Biochemist: Which surface of the target, gamma-crystallin A-like isoform X1, does this minibinder cover?

Structural biologist: A tyrosine-rich patch of strands and loops, together with a helical stretch and the tail beyond it. The binder's second helix makes most of the contacts, flanked by its first helix and two strands. Every structure and outcome we discuss is computed, not measured.

Biochemist: The target's sequence is: MGKIVFYEDRNFQGRSHECSNDAPNLQSHLGRCNSIQVENGWWMIYEYPNYKGYQYYLNKGDYPDYQRWMGYNDSVRSCRMIQPELQQLCDDNASASAASTGIKDVPVTSTG

The starting binder, our first template, is: NNNGGGNYRYRRPFFVKGKQYEVIVDDDGLSDEEIKAKATKKFDKFLKKALKFLTPEQAIKVIIQFLVWLHDVLEERKQQ

Backbone model:
Amino acid sequence: MGKIVFYEDRNFQGRSHECSNDAPNLQSHLGRCNSIQVENGWWMIYEYPNYKGYQYYLNKGDYPDYQRWMGYNDSVRSCRMIQPELQQLCDDNASASAASTGIKDVPVTSTG
Amino acid sequence: NNNGGGNYRYRRPFFVKGKQYEVIVDDDGLSDEEIKAKATKKFDKFLKKALKFLTPEQAIKVIIQFLVWLHDVLEERKQQ
């Protein structure tokens, strides 16, 4: 189970909402999202419901404004957890890519 | 006739330093390997330009965003 907390205002202020797993629609819980705390797990957050629009990757840490996750605006309406095996594969490939500036391997979930 | 006969477009937008970028791959009957190669080549070209605006931590996150997106594209194509 993961743990991510969305805040309406910057610096972890204002109304908040906590997720422990995938949330396809955050609209009823938040009018805007200007800060986030990721306490456990790896997350993809989305601009619109149902995992649509801009998407942003967040690992464990504090994000006191949406510029910290390189966001376009303060719209966050859905989120998904990244499975541990996919995260590990991405970590391995991302480290190699950053060092060489080339993308050599793309993670594929399984051998069948 | 063939499963890849239709026109299909995969788009991955990125937002870096106040500018929007996209990786776009048009699927004209491409294999999974061809999709991966084209998307990766286009992303690598974008990343090389973007690296001067990103910290190492930001660069790793941008790469992971791309990899997760590409993984989802390839999973969707399996038709199962």

Each step edits the template, the best design so far. If F43L+Q58L+V62I goes into the binder, is the complex more or less stable?

Structural biologist: Less stable, by prediction, so the template stays. In the binder's first helix, F43 rests against target I103, which the smaller leucine hardly reaches. In the second helix, positions 58 and 62 both keep their contact with target M70. Looser packing at 43 may be the cost, but the edits aren't separated.

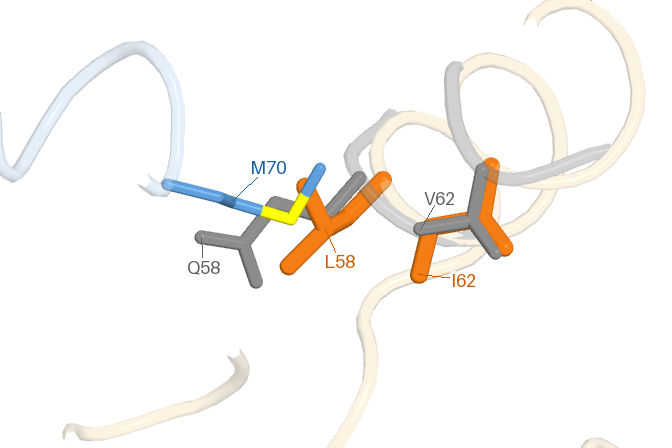
Q58L+V62I beside target M70, with old side chains in gray, new ones in orange and target residues in blue. In every panel, a dashed line is a polar contact in that particular model; the text counts only contacts that most of the models share.

Biochemist: With R12F+F15R+K61N, would the binder hold the target more firmly?

Structural biologist: No, it is predicted to hold about as firmly, and the template stands. On the binder's first strand, F12 still lies against target Q55 but lacks arginine's hydrogen bond to that backbone. R15 keeps target Y72 and loses G71. On the second helix, N61 touches target Y57 without lysine's hydrogen bonds to N59 and Y63. Binder I63 gains target I103, so gains and losses may cancel.

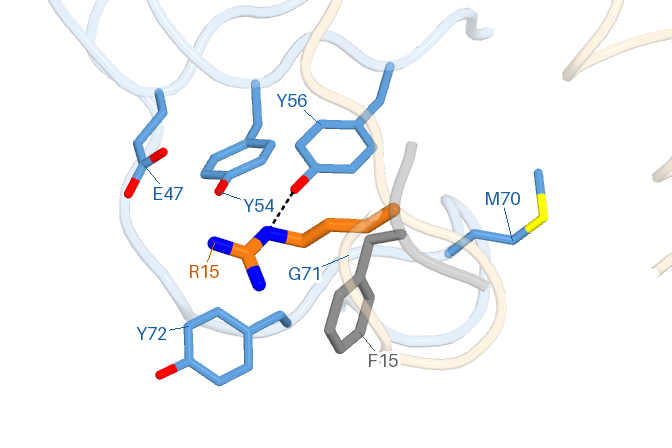
F15R with target Y54, G71, Y72 and their neighbors.

Biochemist: Does R12F+F15I+Q20E make the binder less sticky?

Structural biologist: No, stickier in the predictions, and this becomes the template. F12 again gives up the hydrogen bond to target Q55. I15 trades target G71 for Y54 while keeping Y72, and E20, on the second strand, preserves glutamine's hydrogen bond to Y54. Binder L51 also picks up target I103, and binder Q65 picks up M44. A branched hydrophobic side chain plausibly suits the two tyrosines, though no single edit can take the credit.

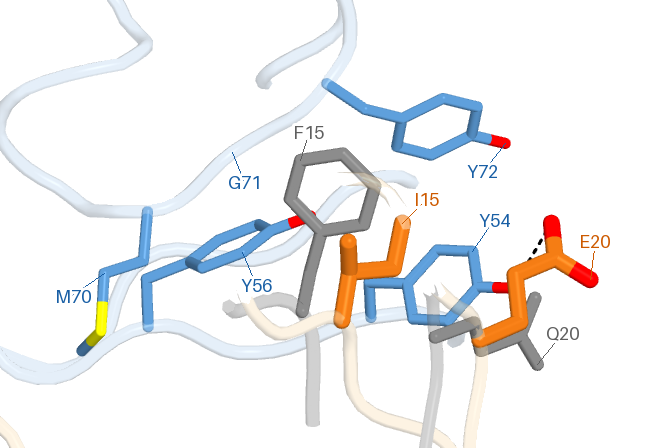
F15I+Q20E with target Y54, Y56, M70, G71 and Y72.

Biochemist: Relative to that template, is F43V+A59E+K61A expected to raise or lower binding?

Structural biologist: Lower it, most likely, so we keep the template. Binder K61 lies along target Y57 and hydrogen-bonds to Y63, whereas alanine only grazes Y57 and M70. V43 gains target I103 and E59 bonds to target S97, where neither position had a steady contact. But the binder shifts and loses packing at L51, V62 and I63. Shortening the lysine may contribute.

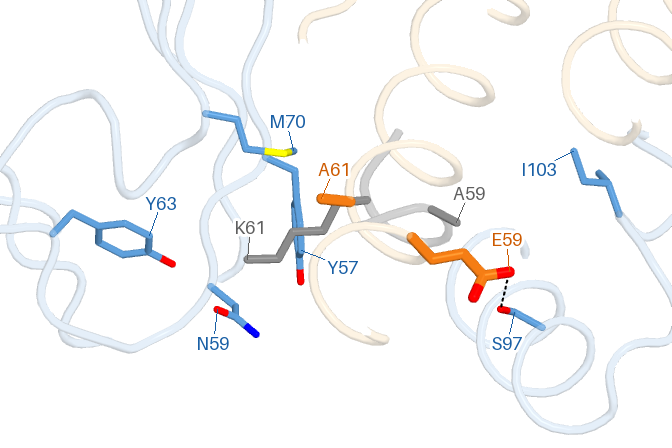
K61A+A59E with target Y57, Y63, M70, S97 and nearby residues.

Biochemist: Would L51K+Q58I+Q65H make the complex more or less stable?

Structural biologist: Far less stable, as modelled, and it is dropped. In the template, L51 touches target I103 and Q58 touches M70. Binder Q65 nestles against target M44, Y56 and Y57, hydrogen-bonding to the backbone of Q55 and Y57. The variant can't be placed reliably, so I can't describe its contacts or say which edit matters from this step.

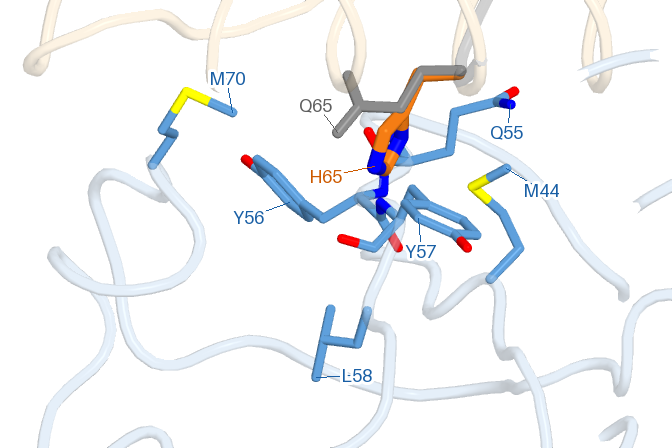
Q65H, laid onto the earlier design's pose, with target M44, Q55, Y56 and Y57.

Biochemist: Would Q65L alone give a firmer hold?

Structural biologist: No, the predicted hold is far weaker, and Q65 stays. Again no dependable placement emerges. Leucine is similar in size to glutamine but has no side-chain amide to pair with the target strand's backbone. I infer that this amide anchors the helix, and histidine may well fail to reproduce its geometry.

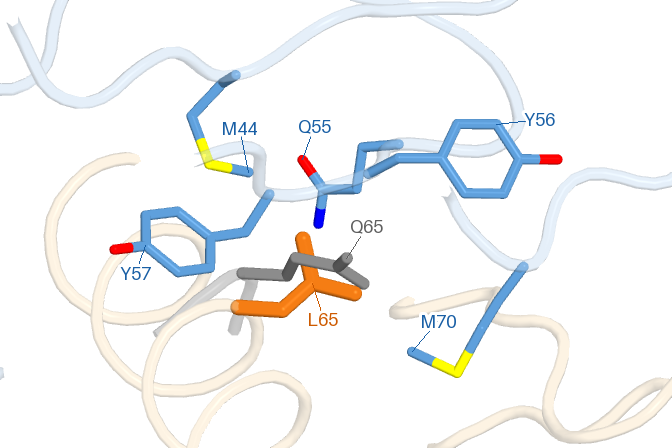
Q65L with target M44, Q55, Y56, Y57 and M70.

Biochemist: With I15Y+K61E+E76D, does the binder become less sticky?

Structural biologist: Yes, less sticky by prediction, so none of these is kept. Y15 touches target Y54 and Y72 as isoleucine does, and binder position 76 has no steady contact either way. E61 stays against target Y57 but loses the hydrogen bond to Y63. The binder also shifts, rearranging its first helix's contacts. The charge reversal at 61 is a suspect, though not an isolated one.

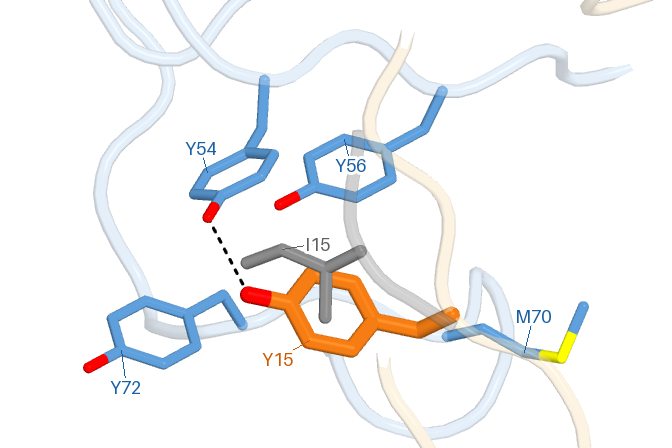
I15Y with target Y54, Y56, M70 and Y72.

Biochemist: Should L47I+I60M+V62T raise or lower binding?

Structural biologist: Neither; predicted binding is about unchanged, and so the template remains. Binder position 47 trades packing on target I103 for a glancing contact with T101. Position 60 loses its faint touch on target A94 and A98, and T62 only skims M70. Binder V68 gains target L86. The lost contacts seem dispensable here, or are compensated.

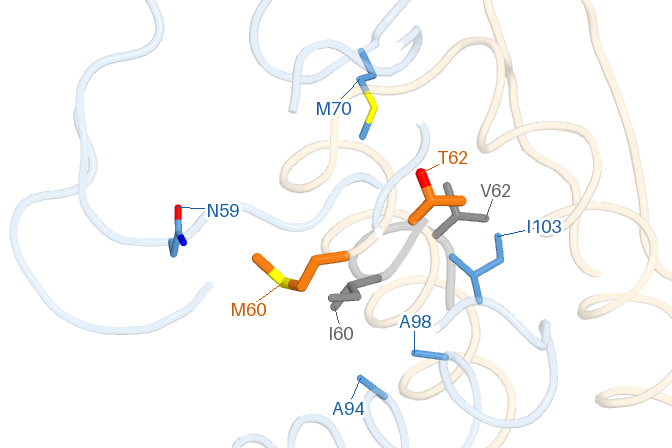
I60M+V62T with target N59, M70, A94, A98 and I103.

Biochemist: If D72R goes in, is the complex more or less stable?

Structural biologist: Far less stable in the model, so D72 stays. This second-helix aspartate forms a salt bridge with target R80. Arginine finds no steady partner, the binder moves, and its K61 loses the bond to target Y63. The likely reason is that an attraction has become a repulsion between positive charges.

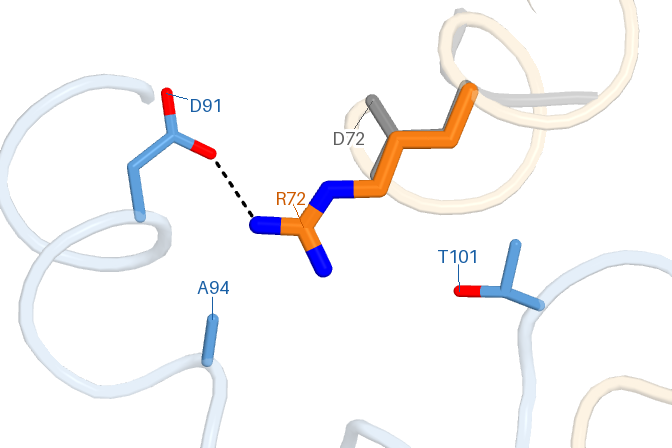
D72R, with the old binder laid onto the new pose, and target D91, A94 and T101.

Biochemist: Would the binder grip more firmly with F12R+V25I+V62I?

Structural biologist: No, less firmly, the predictions say, and the template holds. R12 hydrogen-bonds to target Q55, where phenylalanine only packs. I62 keeps target M70, and position 25 has no steady contact before or after. Meanwhile binder Q65 loses target M44 and its own backbone's bond to Q55. Perhaps disturbing Q65 outweighs the added hydrogen bonds, but I62 could also contribute.

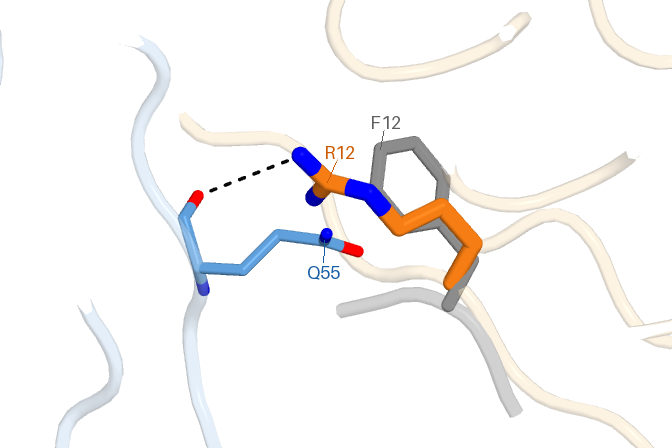
F12R beside target Q55.

Biochemist: Is the P13W+I60M+H71F variant less sticky?

Structural biologist: Yes, it is computed to be far less sticky, and is set aside. W13 keeps proline's contact with target Y54. M60 now reaches target A94, P107 and V108, and F71 adds target L89 to histidine's contact with L86. The binder shifts, and its E20 loses the hydrogen bond to Y54. The bulkier residues may displace it, but the contacts don't explain so large a drop.

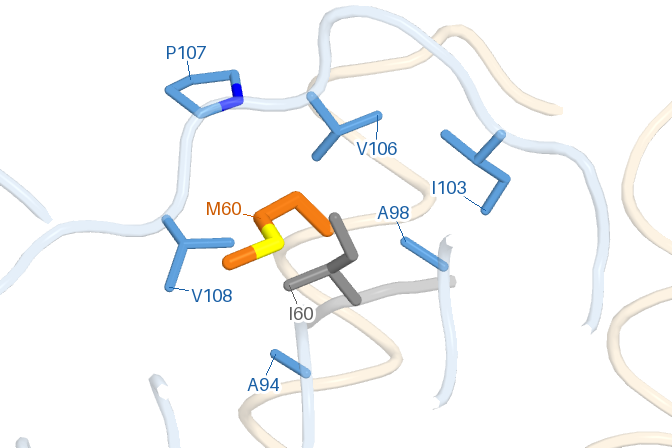
I60M with target A94, P107, V108 and their neighbors.

Biochemist: Is E22S expected to raise or lower binding?

Structural biologist: Raise it, most likely, making this the new template. Position 22, on the binder's second strand, has no steady target contact with either side chain. The binder resettles, bringing its K36 onto target V106 and its T40 and F43 onto I103. Its L51 leaves I103, and its Q65 loses a backbone bond to target Q55. The effect appears indirect, perhaps through removing a negative charge.

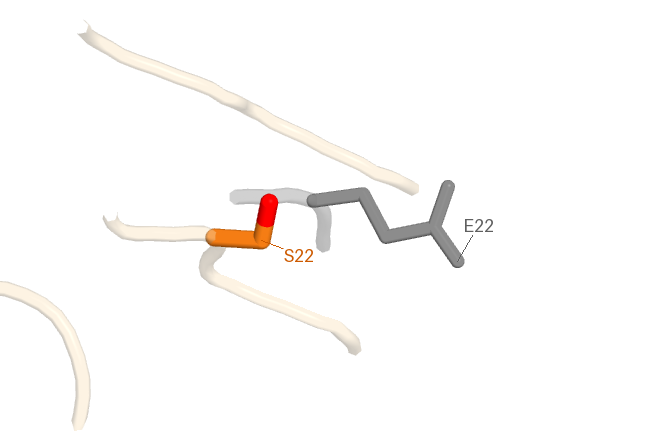
E22S, with no target residue close enough to be drawn.

Biochemist: Does V62L leave the complex more or less stable?

Structural biologist: About equally stable, as predicted, so the template keeps valine. V62 sits against target M70, while leucine makes no lasting contact. That suggests this particular contact contributes little.

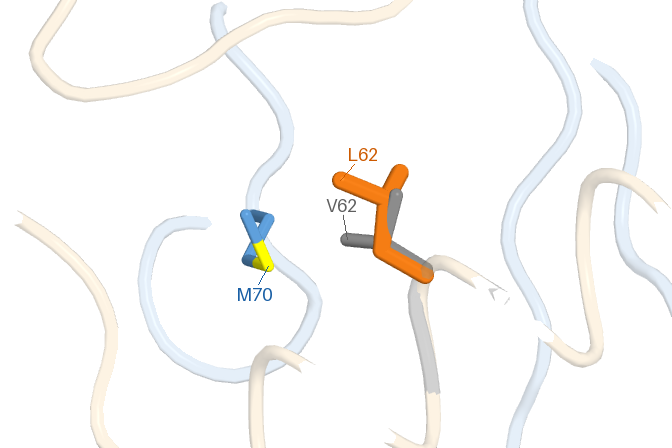
V62L beside target M70.

Biochemist: Would V68A+E75S+K78Q hold on more firmly?

Structural biologist: No, far less firmly in the model, and it isn't carried forward. All three lie in the second helix. V68 fits against target M44 and L86, which alanine scarcely reaches. S75 loses glutamate's hydrogen bond to target T109, and position 78 only brushes the tail either way. The binder shifts, its L67 leaving target C90 and its W69 leaving Q55. An underfilled hydrophobic patch and the missing bond could both matter.

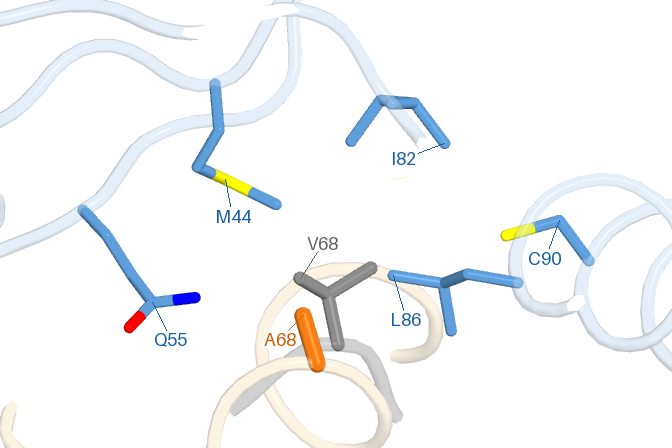
V68A with target M44, Q55, I82, L86 and C90.

Biochemist: Does K36E+F43I+H71D make it less sticky?

Structural biologist: Yes, far less sticky by prediction, so the template is unchanged. E36 loses lysine's contact with target V106, and I43 only grazes I103. D71 abandons target L86, and a carboxylate is probably a poor neighbor for that leucine. The binder moves, and its K61 loses the bonds to target N59 and Y63. I can't apportion the loss among these edits.

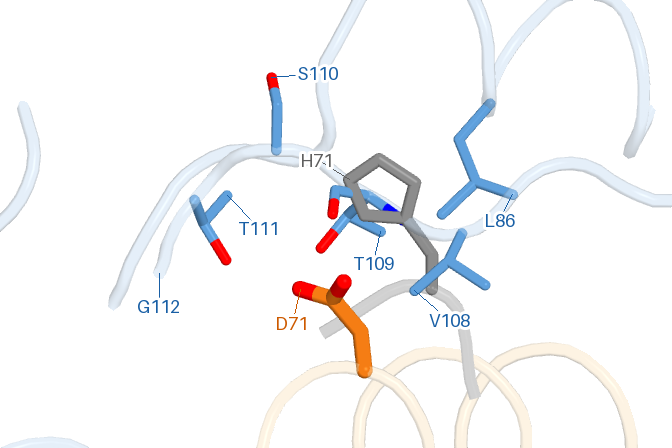
H71D with target L86 and the tail from V108 to G112.

Biochemist: Would you expect K19T+F46A+V62L to raise or lower binding?

Structural biologist: Raise it, the predictions suggest, and it becomes the template. Binder positions 19 and 46 have no steady target contact before or after, and L62 merely skims target M70. The binder shifts: its I60 gains target V106 and P107 and its L51 regains I103, while its E20, K36 and T40 lose packing. Since V62L alone is neutral, the gain probably needs K19T, F46A or both, acting indirectly.

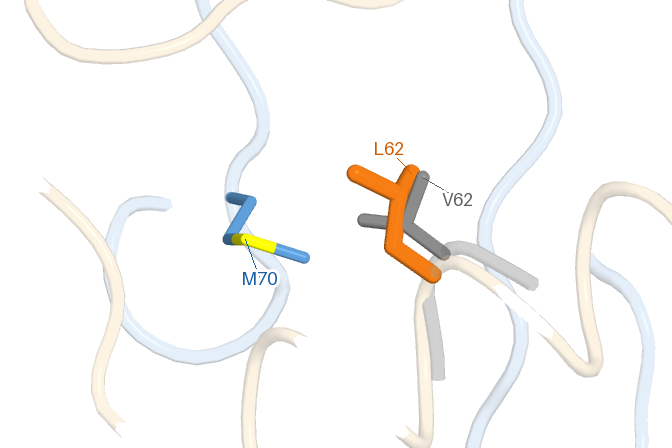
V62L in this step, with target M70.

Biochemist: Which design is best overall?

Structural biologist: That one, carrying R12F+F15I+K19T+Q20E+E22S+F46A+V62L. It is predicted to bind far better than the start, with a confidently modelled interface.

Its sequence is: NNNGGGNYRYRFPFIVKGTEYSVIVDDDGLSDEEIKAKATKKFDKALKKALKFLTPEQAIKLIIQFLVWLHDVLEERKQQ

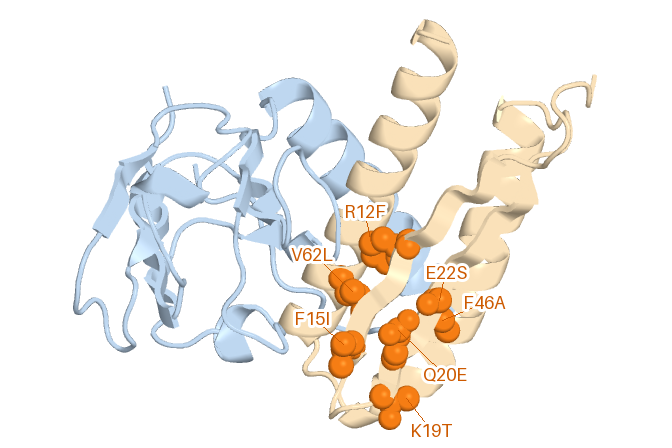
The whole final complex, with the target pale blue, the binder pale orange and side chains that differ from the start as orange spheres.

Biochemist: So what does this target want from a binder?

Structural biologist: The predictions favor a second helix with glutamine at 65, bonding to the backbone of target Q55 and Y57, and aspartate at 72, pairing with target R80. Single edits support both. Combined edits suggest, less surely, keeping lysine at 61 for target N59 and Y63, valine at 68 for M44 and L86, and histidine at 71 for L86. Binder I63, I64 and L67 supply hydrophobic packing, though no step varies them.

On the binder's strands, the favored set is F12, P13, I15 and E20, the last three meeting target Y54, plus serine at 22. Position 62 is fairly tolerant, and residues without target contacts are worth varying. The predictions argue against replacing the amide at 65 or putting a positive charge at 72, and more tentatively against shrinking 68, making 61 or 71 acidic, or adding bulk at several interface positions at once.